# Designing a minibinder for holo-[acyl-carrier-protein] synthase

The target is bacterial holo-[acyl-carrier-protein] synthase: MIIGIGVDVCDISRWEAAVQRHPGMVRKMLTHTEAVMPARSQAARFAAKEALYKALGGGEGLSWQDCEVVTDGEAVRFELRGSLARRAEELGVRRVHLSLTHDAGVAVAMVVCEG

Our starting minibinder is: HDEEEDEEEEEEEEEEDEPEIIIEKIIKAVNKILAHISEEDKEEALALFIKELMKRLKKSQEEFLIKLFYENFDEEEAEHLIRILERISQ

Computed backbone of the complex, before any changes:
């Protein structure tokens, strides 16, 4: 059963400009591990979190720090905790699928939540 | 051919005329994720993805989407996706 899906696209140059205008944004939206990555990887993580929130029906009241995109060998996946993990459980989510790419100046994220 | 300008101007999420390169990358992301979705859920997932793509497209871009289906999927799968697209477009 599909609980929800989300797609997000983040322009890497625009991500960089936004971080410069709002220096605290990286600390708010990305975990420490994510924040030390190159801009294209940061943009991909931002897009991934946006896509996840769309797949869960919206992200109001949820902390950006409750979600981390982790590398497991050659694959990427979410680690969810706190209120975000609780929201996913309440919706009946059993599996979260993530696909990330960054190419040609954009980062694209696709998320599927299966029950 | 100046593609950098198009990339910079296509950051608005509400814009319906996404650059064709972004649509291509969304299709490739769908293809990657589809291999991991439960077989019984694949049809519903594809229908939801096509609905999302259509929110981002002008009518004139549907032919481009169809070409990308044939480029990224085998003929049987591409024709299946086209049938879903036609159903949703009605």
């Amino acid at each position: 059963m599909i609980i929800g899906i989300g797609v997000d696209v983040c322009d890497i140059s625009r991500w960089e400009a936004a971080v410069q205008r709002h220096p605290g944004m990286v600390r708010k939206m990305l975990t420490h591990t994510e924040a030390v990555m190159p801009a294209r990887s940061q943009a991909a993580r931002f897009a991934a979190k946006e896509a996840l929130y769309k797949a869960l029906g919206g992200g109001e009241g949820l902390s950006w720090q409750d979600c981390e995109v982790v590398t497991d060998g050659e694959a990427v996946r979410f680690e969810l905790r706190g209120s975000l993990a609780r929201r996913a459980e309440e919706l009946g989510v059993r599996r979260v699928h993530l696909s990330l790419t960054h190419d040609a100046g954009v980062a694209v994220a696709m998320v599927v939540c299966e029950g | 051919h100046d593609e950098e300008e198009d990339e910079e101007e296509e950051e608005e999420e509400e814009e319906e005329d996404e650059p064709e390169i972004i649509i291509e990358k969304i299709i490739k992301a769908v293809n990657k994720i589809l291999a991991h979705i439960s077989e019984e859920d694949k049809e519903e997932a594809l229908a939801l993805f096509i609905k999302e793509l259509m929110k981002r497209l002008k009518k004139s871009q549907e032919e481009f989407l169809i070409k990308l289906f044939y480029e990224n999927f085998d003929e049987e799968e591409a024709e299946h996706l086209i049938r879903i697209l036609e159903r949703i477009s009605q």

All structures and outcomes here are computed, and none has been tested by experiment.

Round 1. Changing the binder's Lys25 to Met improves predicted binding. Lys25, in helix 2, forms a salt bridge with the target's Asp103. Met gives that up, but stays against Asp103 and Val108 and adds the target's Thr101 and His102. Broader packing seems to outweigh the charge pair, and this becomes the current lead.

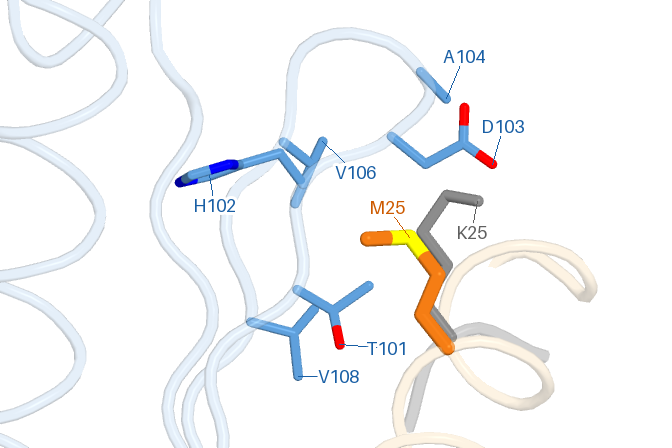
Lys25 to Met near Thr101, His102, Asp103 and Val108, with the old side chain gray, the new one orange and target residues blue. Each close-up shows one of several predicted models, with close polar atoms joined by dashes; a bond that most other predictions lack is treated as absent in the text.

Round 2. With His36 to Lys and Ile37 to Val, predicted binding is essentially unchanged. Position 36 trades a backbone hydrogen bond to the target's Arg95 for a bond to Leu98 and contact with His97. Val37, like Ile, touches the target's Val112. Gains and losses may cancel, and we keep the current lead.

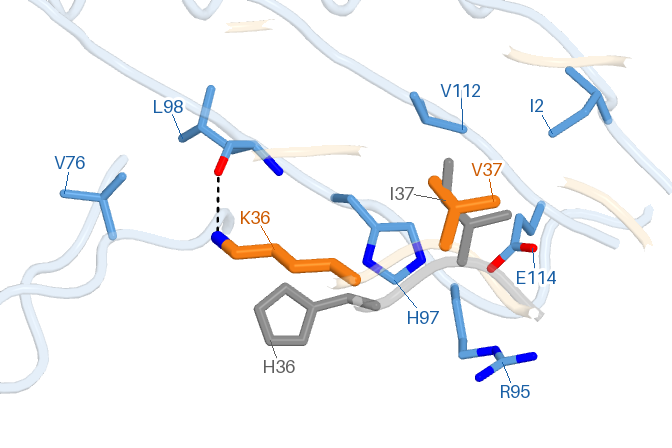
His36 to Lys and Ile37 to Val, with the target's Arg95, His97, Leu98 and Val112.

Round 3. Asp41 to Glu and Leu48 to Phe, both in helix 3, make the modelled interaction much weaker. Glu41 still bonds to the target's Met1 backbone but leaves Glu114. Leu48 lies against the target's Ile2 and Ile5, whereas Phe reaches only Ile5. Either substitution could be responsible, and neither stays.

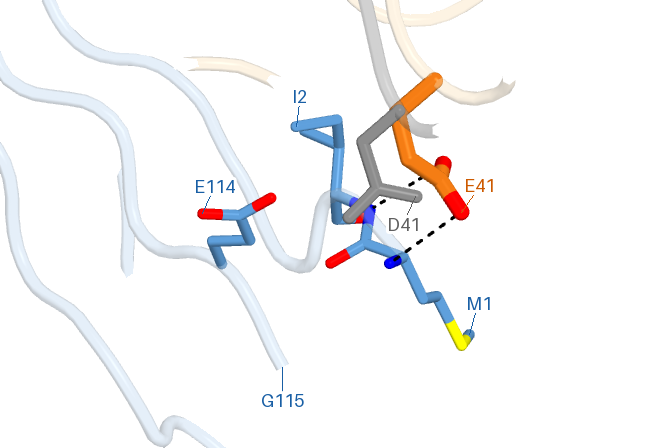
Asp41 to Glu beside the target's Met1, Ile2 and Glu114.

Round 4. Met25 to Tyr, Ser38 to Glu and Asp41 to Tyr come out far behind in the prediction. Both tyrosines find plenty of contact. Ser38, however, hydrogen-bonds to the target's Glu114, and Glu38 replaces those bonds with one negative charge near another. Repulsion is a plausible cause, though not isolated, and we drop all three.

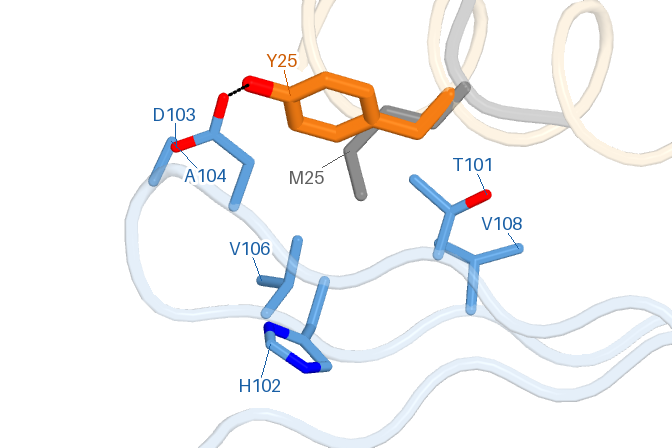
Met25 to Tyr among the target's Thr101, Asp103, Ala104, Val106 and Val108.

Round 5. Ile33 to Leu with Asp41 to Lys is expected to hurt badly, and is discarded. Leu33 loses Ile's contacts with the target's Leu98 and Val112. Lys41 makes a salt bridge with the target's Glu114, which sounds attractive, but abandons Met1 and Ile2, and the binder's Ser38 loses its backbone bond. The charge pair apparently cannot cover these losses.

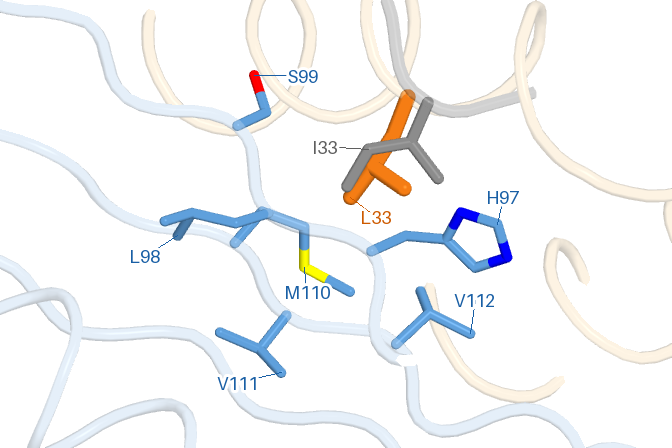
Ile33 to Leu facing the target's His97, Leu98, Ser99, Met110 and Val112.

Round 6. For Ile22 to Met, Lys32 to Glu and Ile33 to Gln, predicted binding is sharply reduced. The binder cannot be placed reliably, so we have no new contacts to read. Ile22 normally meets the target's Val9 and Val106, and Ile33 covers Met110 and Val112, where polar Gln may fit poorly. The current lead stands.

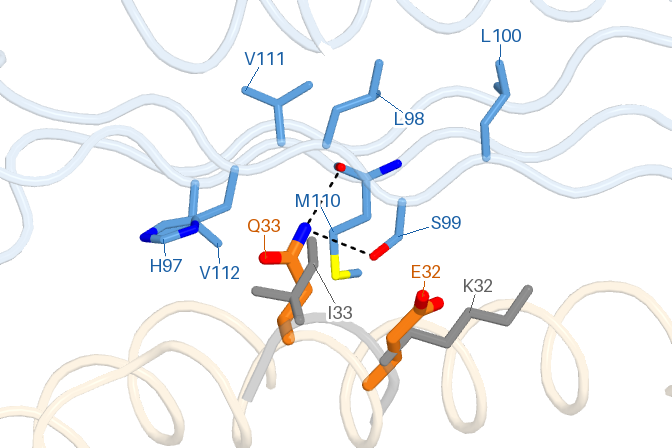
Ile33 to Gln and Lys32 to Glu, with the target's His97, Ser99, Leu100, Met110 and Val112.

Round 7. Met25 to Thr, Asp41 to Ile and Glu44 to Val are together expected to reduce affinity. The shorter Thr25 misses the target's His102 and Asp103. Ile41 and Val44 keep their packing but lose hydrogen bonds to the target's backbone at Met1 and Ile2. Both kinds of loss may matter, and we leave these behind.

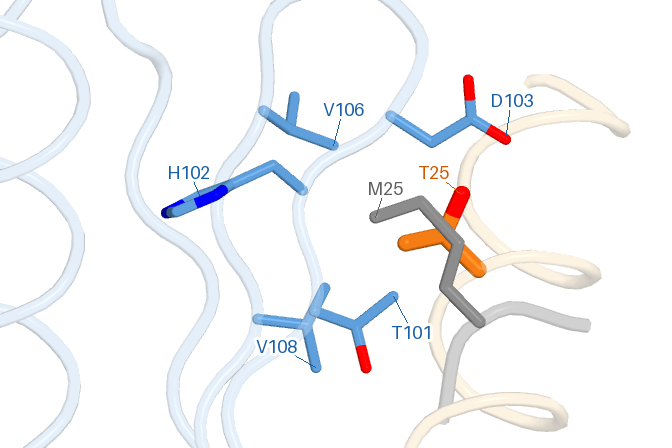
Met25 to Thr near the target's Thr101, His102, Asp103 and Val108.

Round 8. His36 to Asn leaves the modelled interaction about as strong as before. The backbone bond to the target's Arg95 disappears, and Asn only grazes His97 and Glu114. That bond seems to contribute little, and the current lead keeps His.

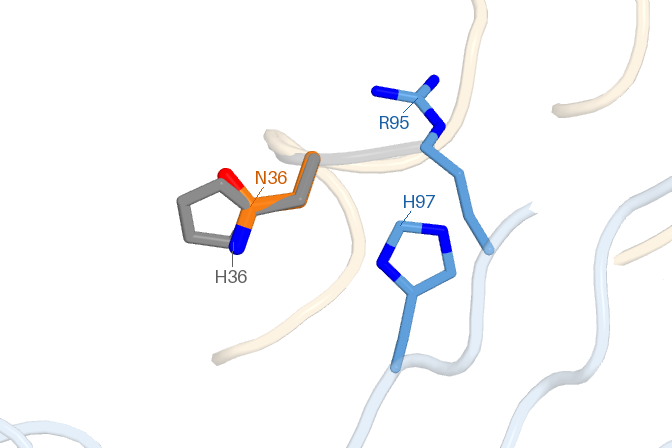
His36 to Asn beside the target's Arg95 and His97.

Round 9. Under Ile21 to Leu, Met25 to Arg and Glu52 to Asp, the modelled interaction gets far weaker. No dependable arrangement emerges. The original residues touch the target's Ala104, the stretch from Thr101 to Asp103, and Val7, respectively. Arg could undo the benefit of an uncharged position 25, but we cannot assign blame, and none is kept.

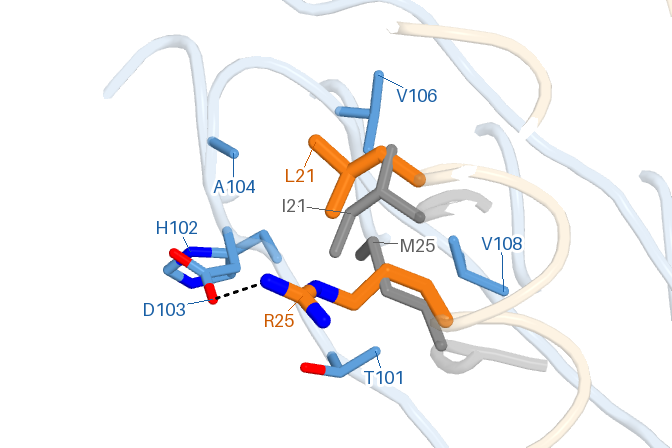
Met25 to Arg and Ile21 to Leu, with the target's Thr101, Asp103, Ala104 and Val108.

Round 10. Asp41 to Leu with Glu52 to Val comes out behind in the prediction. Both nonpolar replacements keep the old packing. Yet hydrogen bonds vanish between the binder's position 41, Ser38 backbone and Arg56 and the target's Met1, Glu114 and Val7, respectively. Packing alone seems insufficient, so the current lead remains.

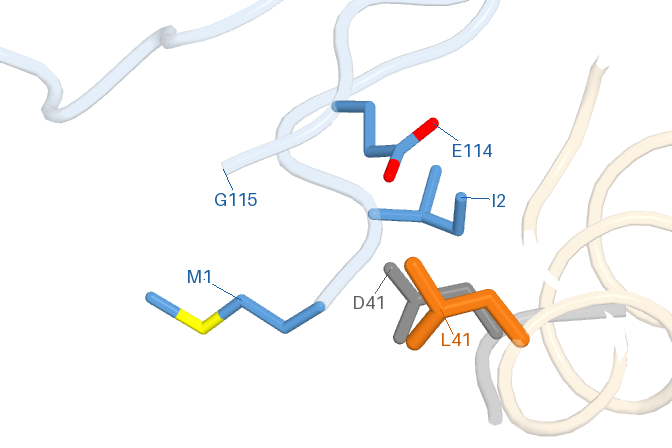
Asp41 to Leu next to the target's Met1, Ile2 and Glu114.

Round 11. Ile26 to Met, Lys32 to Arg and Ala45 to Phe are expected to enhance affinity. Met26 keeps contact with the target's Val7, and Arg32 hydrogen-bonds to Ser99, which Lys only brushes. Where Ala45 reaches just the target's Ile2, Phe also spans Met110 and Val112. Filling that hydrophobic space is an appealing explanation, but the three share the credit and enter the current lead together.

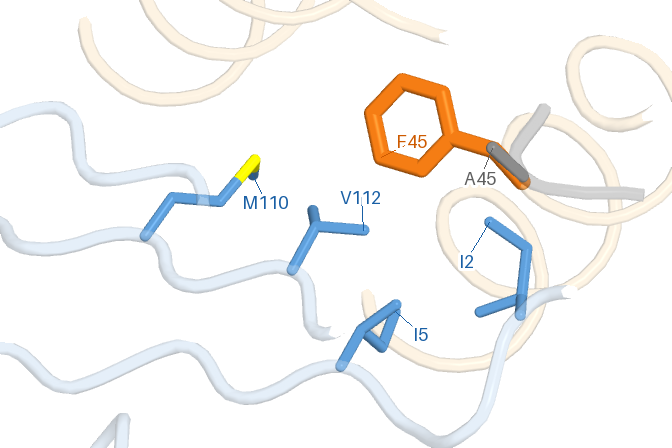
Ala45 to Phe among the target's Ile2, Ile5, Met110 and Val112.

Round 12. Leu48 to Gly plus Glu52 to Asp greatly reduces predicted binding. The placement becomes uncertain. Gly removes the side chain covering the target's Ile2 and Ile5 and tends to loosen helices, while Asp may be too short to reach Val7. We reject the pair.

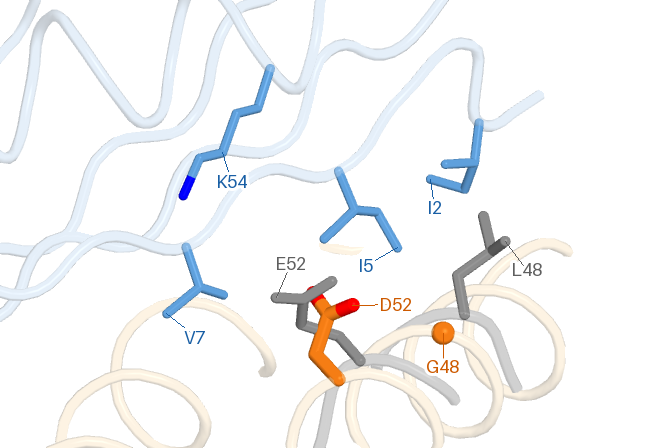
Glu52 to Asp and Leu48 to Gly, with the target's Ile2, Ile5, Val7 and Lys54.

Round 13. His36 to Phe and Glu52 to Ile make no clear difference to predicted binding. Position 36 stays peripheral, while position 52 shifts from the target's Val7 to Ile5, and the binder's Arg56 loses its bond to Val7. This looks like a rearrangement without net gain, so neither is adopted.

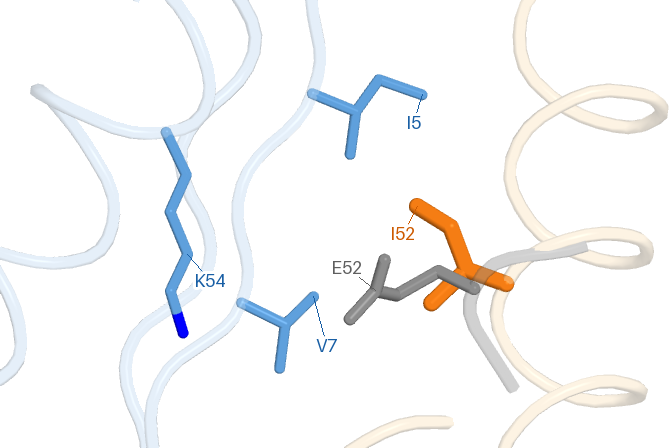
Glu52 to Ile near the target's Ile5, Val7 and Lys54.

Round 14. Phe45 to Asn with Leu48 to Tyr falls far behind in the prediction. The model cannot settle on a complex. Both substitutions bring polar groups to positions facing the target's hydrophobic Ile2, Ile5, Met110 and Val112, which is probably costly. The current lead holds.

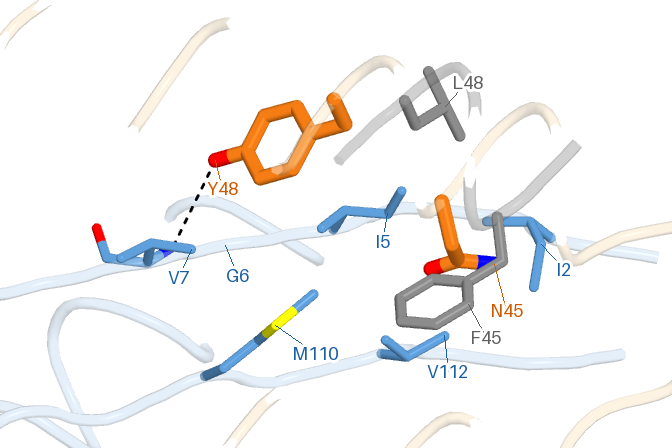
Phe45 to Asn and Leu48 to Tyr, with the target's Ile2, Ile5, Met110 and Val112.

Round 15. Combining Ile33 to Thr and Phe45 to Lys is expected to hurt severely. The binder's position is again unreliable. Both original residues cover the target's Met110 and Val112, and a smaller polar group and a charge are likely poor replacements. Neither goes forward.

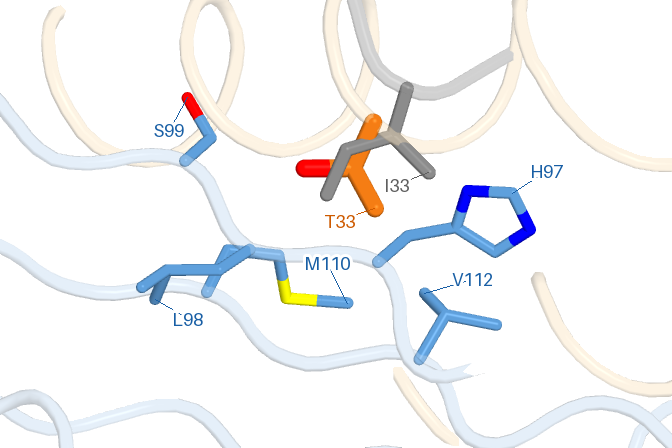
Ile33 to Thr facing the target's His97, Ser99, Met110 and Val112.

Round 16. Leu48 to Phe, on its own, reduces predicted binding. Phe still touches the target's Ile2 and Ile5, but the binder's Ile37 loses His97 and Val112, and its Glu44 loses the bond to Ile2. The bulkier ring may push its neighbours out of place, which could also explain part of round 3. Leu stays.

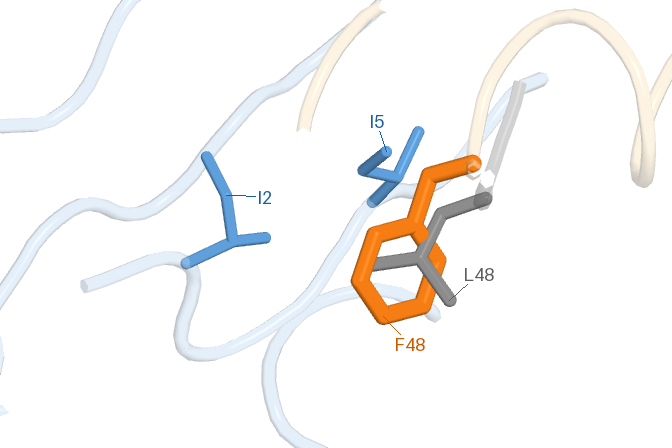
Leu48 to Phe against the target's Ile2 and Ile5.

Round 17. With Val30 to Met and Glu44 to Gln, the modelled interaction gets stronger. Position 30 still touches the target's Met110, and Gln44 preserves both the contact with Ile2 and the bond to its backbone. The partners are unchanged, so they do not explain the gain. Both join the current lead.

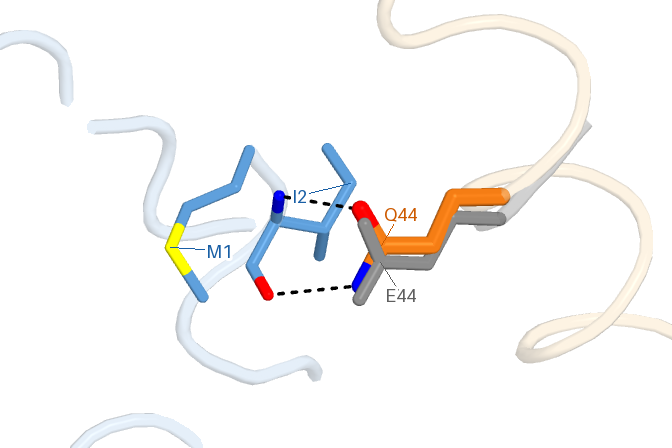
Glu44 to Gln beside the target's Met1 and Ile2.

That design is the best overall, with a confidently modelled interface and predicted binding far better than the start. It carries Lys25 to Met, Ile26 to Met, Val30 to Met, Lys32 to Arg, Glu44 to Gln and Ala45 to Phe.

Its sequence is: HDEEEDEEEEEEEEEEDEPEIIIEMMIKAMNRILAHISEEDKEQFLALFIKELMKRLKKSQEEFLIKLFYENFDEEEAEHLIRILERISQ

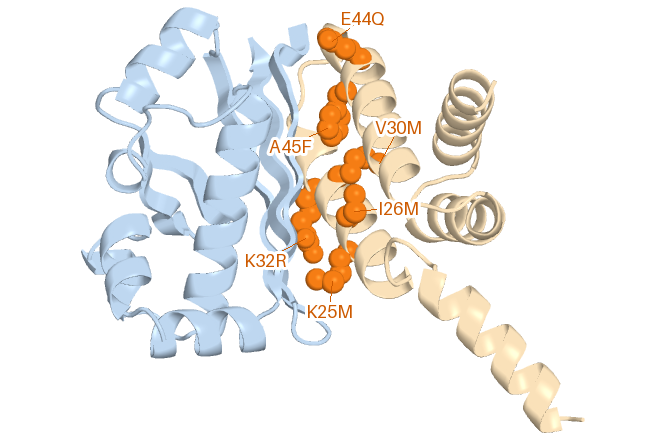
The final complex, with the target pale blue, the binder pale orange and side chains that differ from the start as orange spheres.

So what does this target want? The predictions favor hydrophobic side chains laid across its strands: binder Ile33 and Phe45 over Met110 and Val112, Leu48 over Ile2 and Ile5, and long, uncharged Met25 beside Thr101 and His102. They also favor hydrogen bonds around that core, from binder Ser38 to Glu114, Asp41 to Met1, Gln44 to Ile2 and Arg32 to Ser99. Binder position 36 appears tolerant.

The predictions disfavor polar or charged residues at binder positions 33 and 45, much more or much less bulk at 48, and an acid at 38. Every design replacing Asp41 also falls behind, despite that residue's closeness to the target's Glu114. Only the preferences for Met over Lys at 25 and Leu over Phe at 48 rest on single substitutions; the others are inferred from combinations.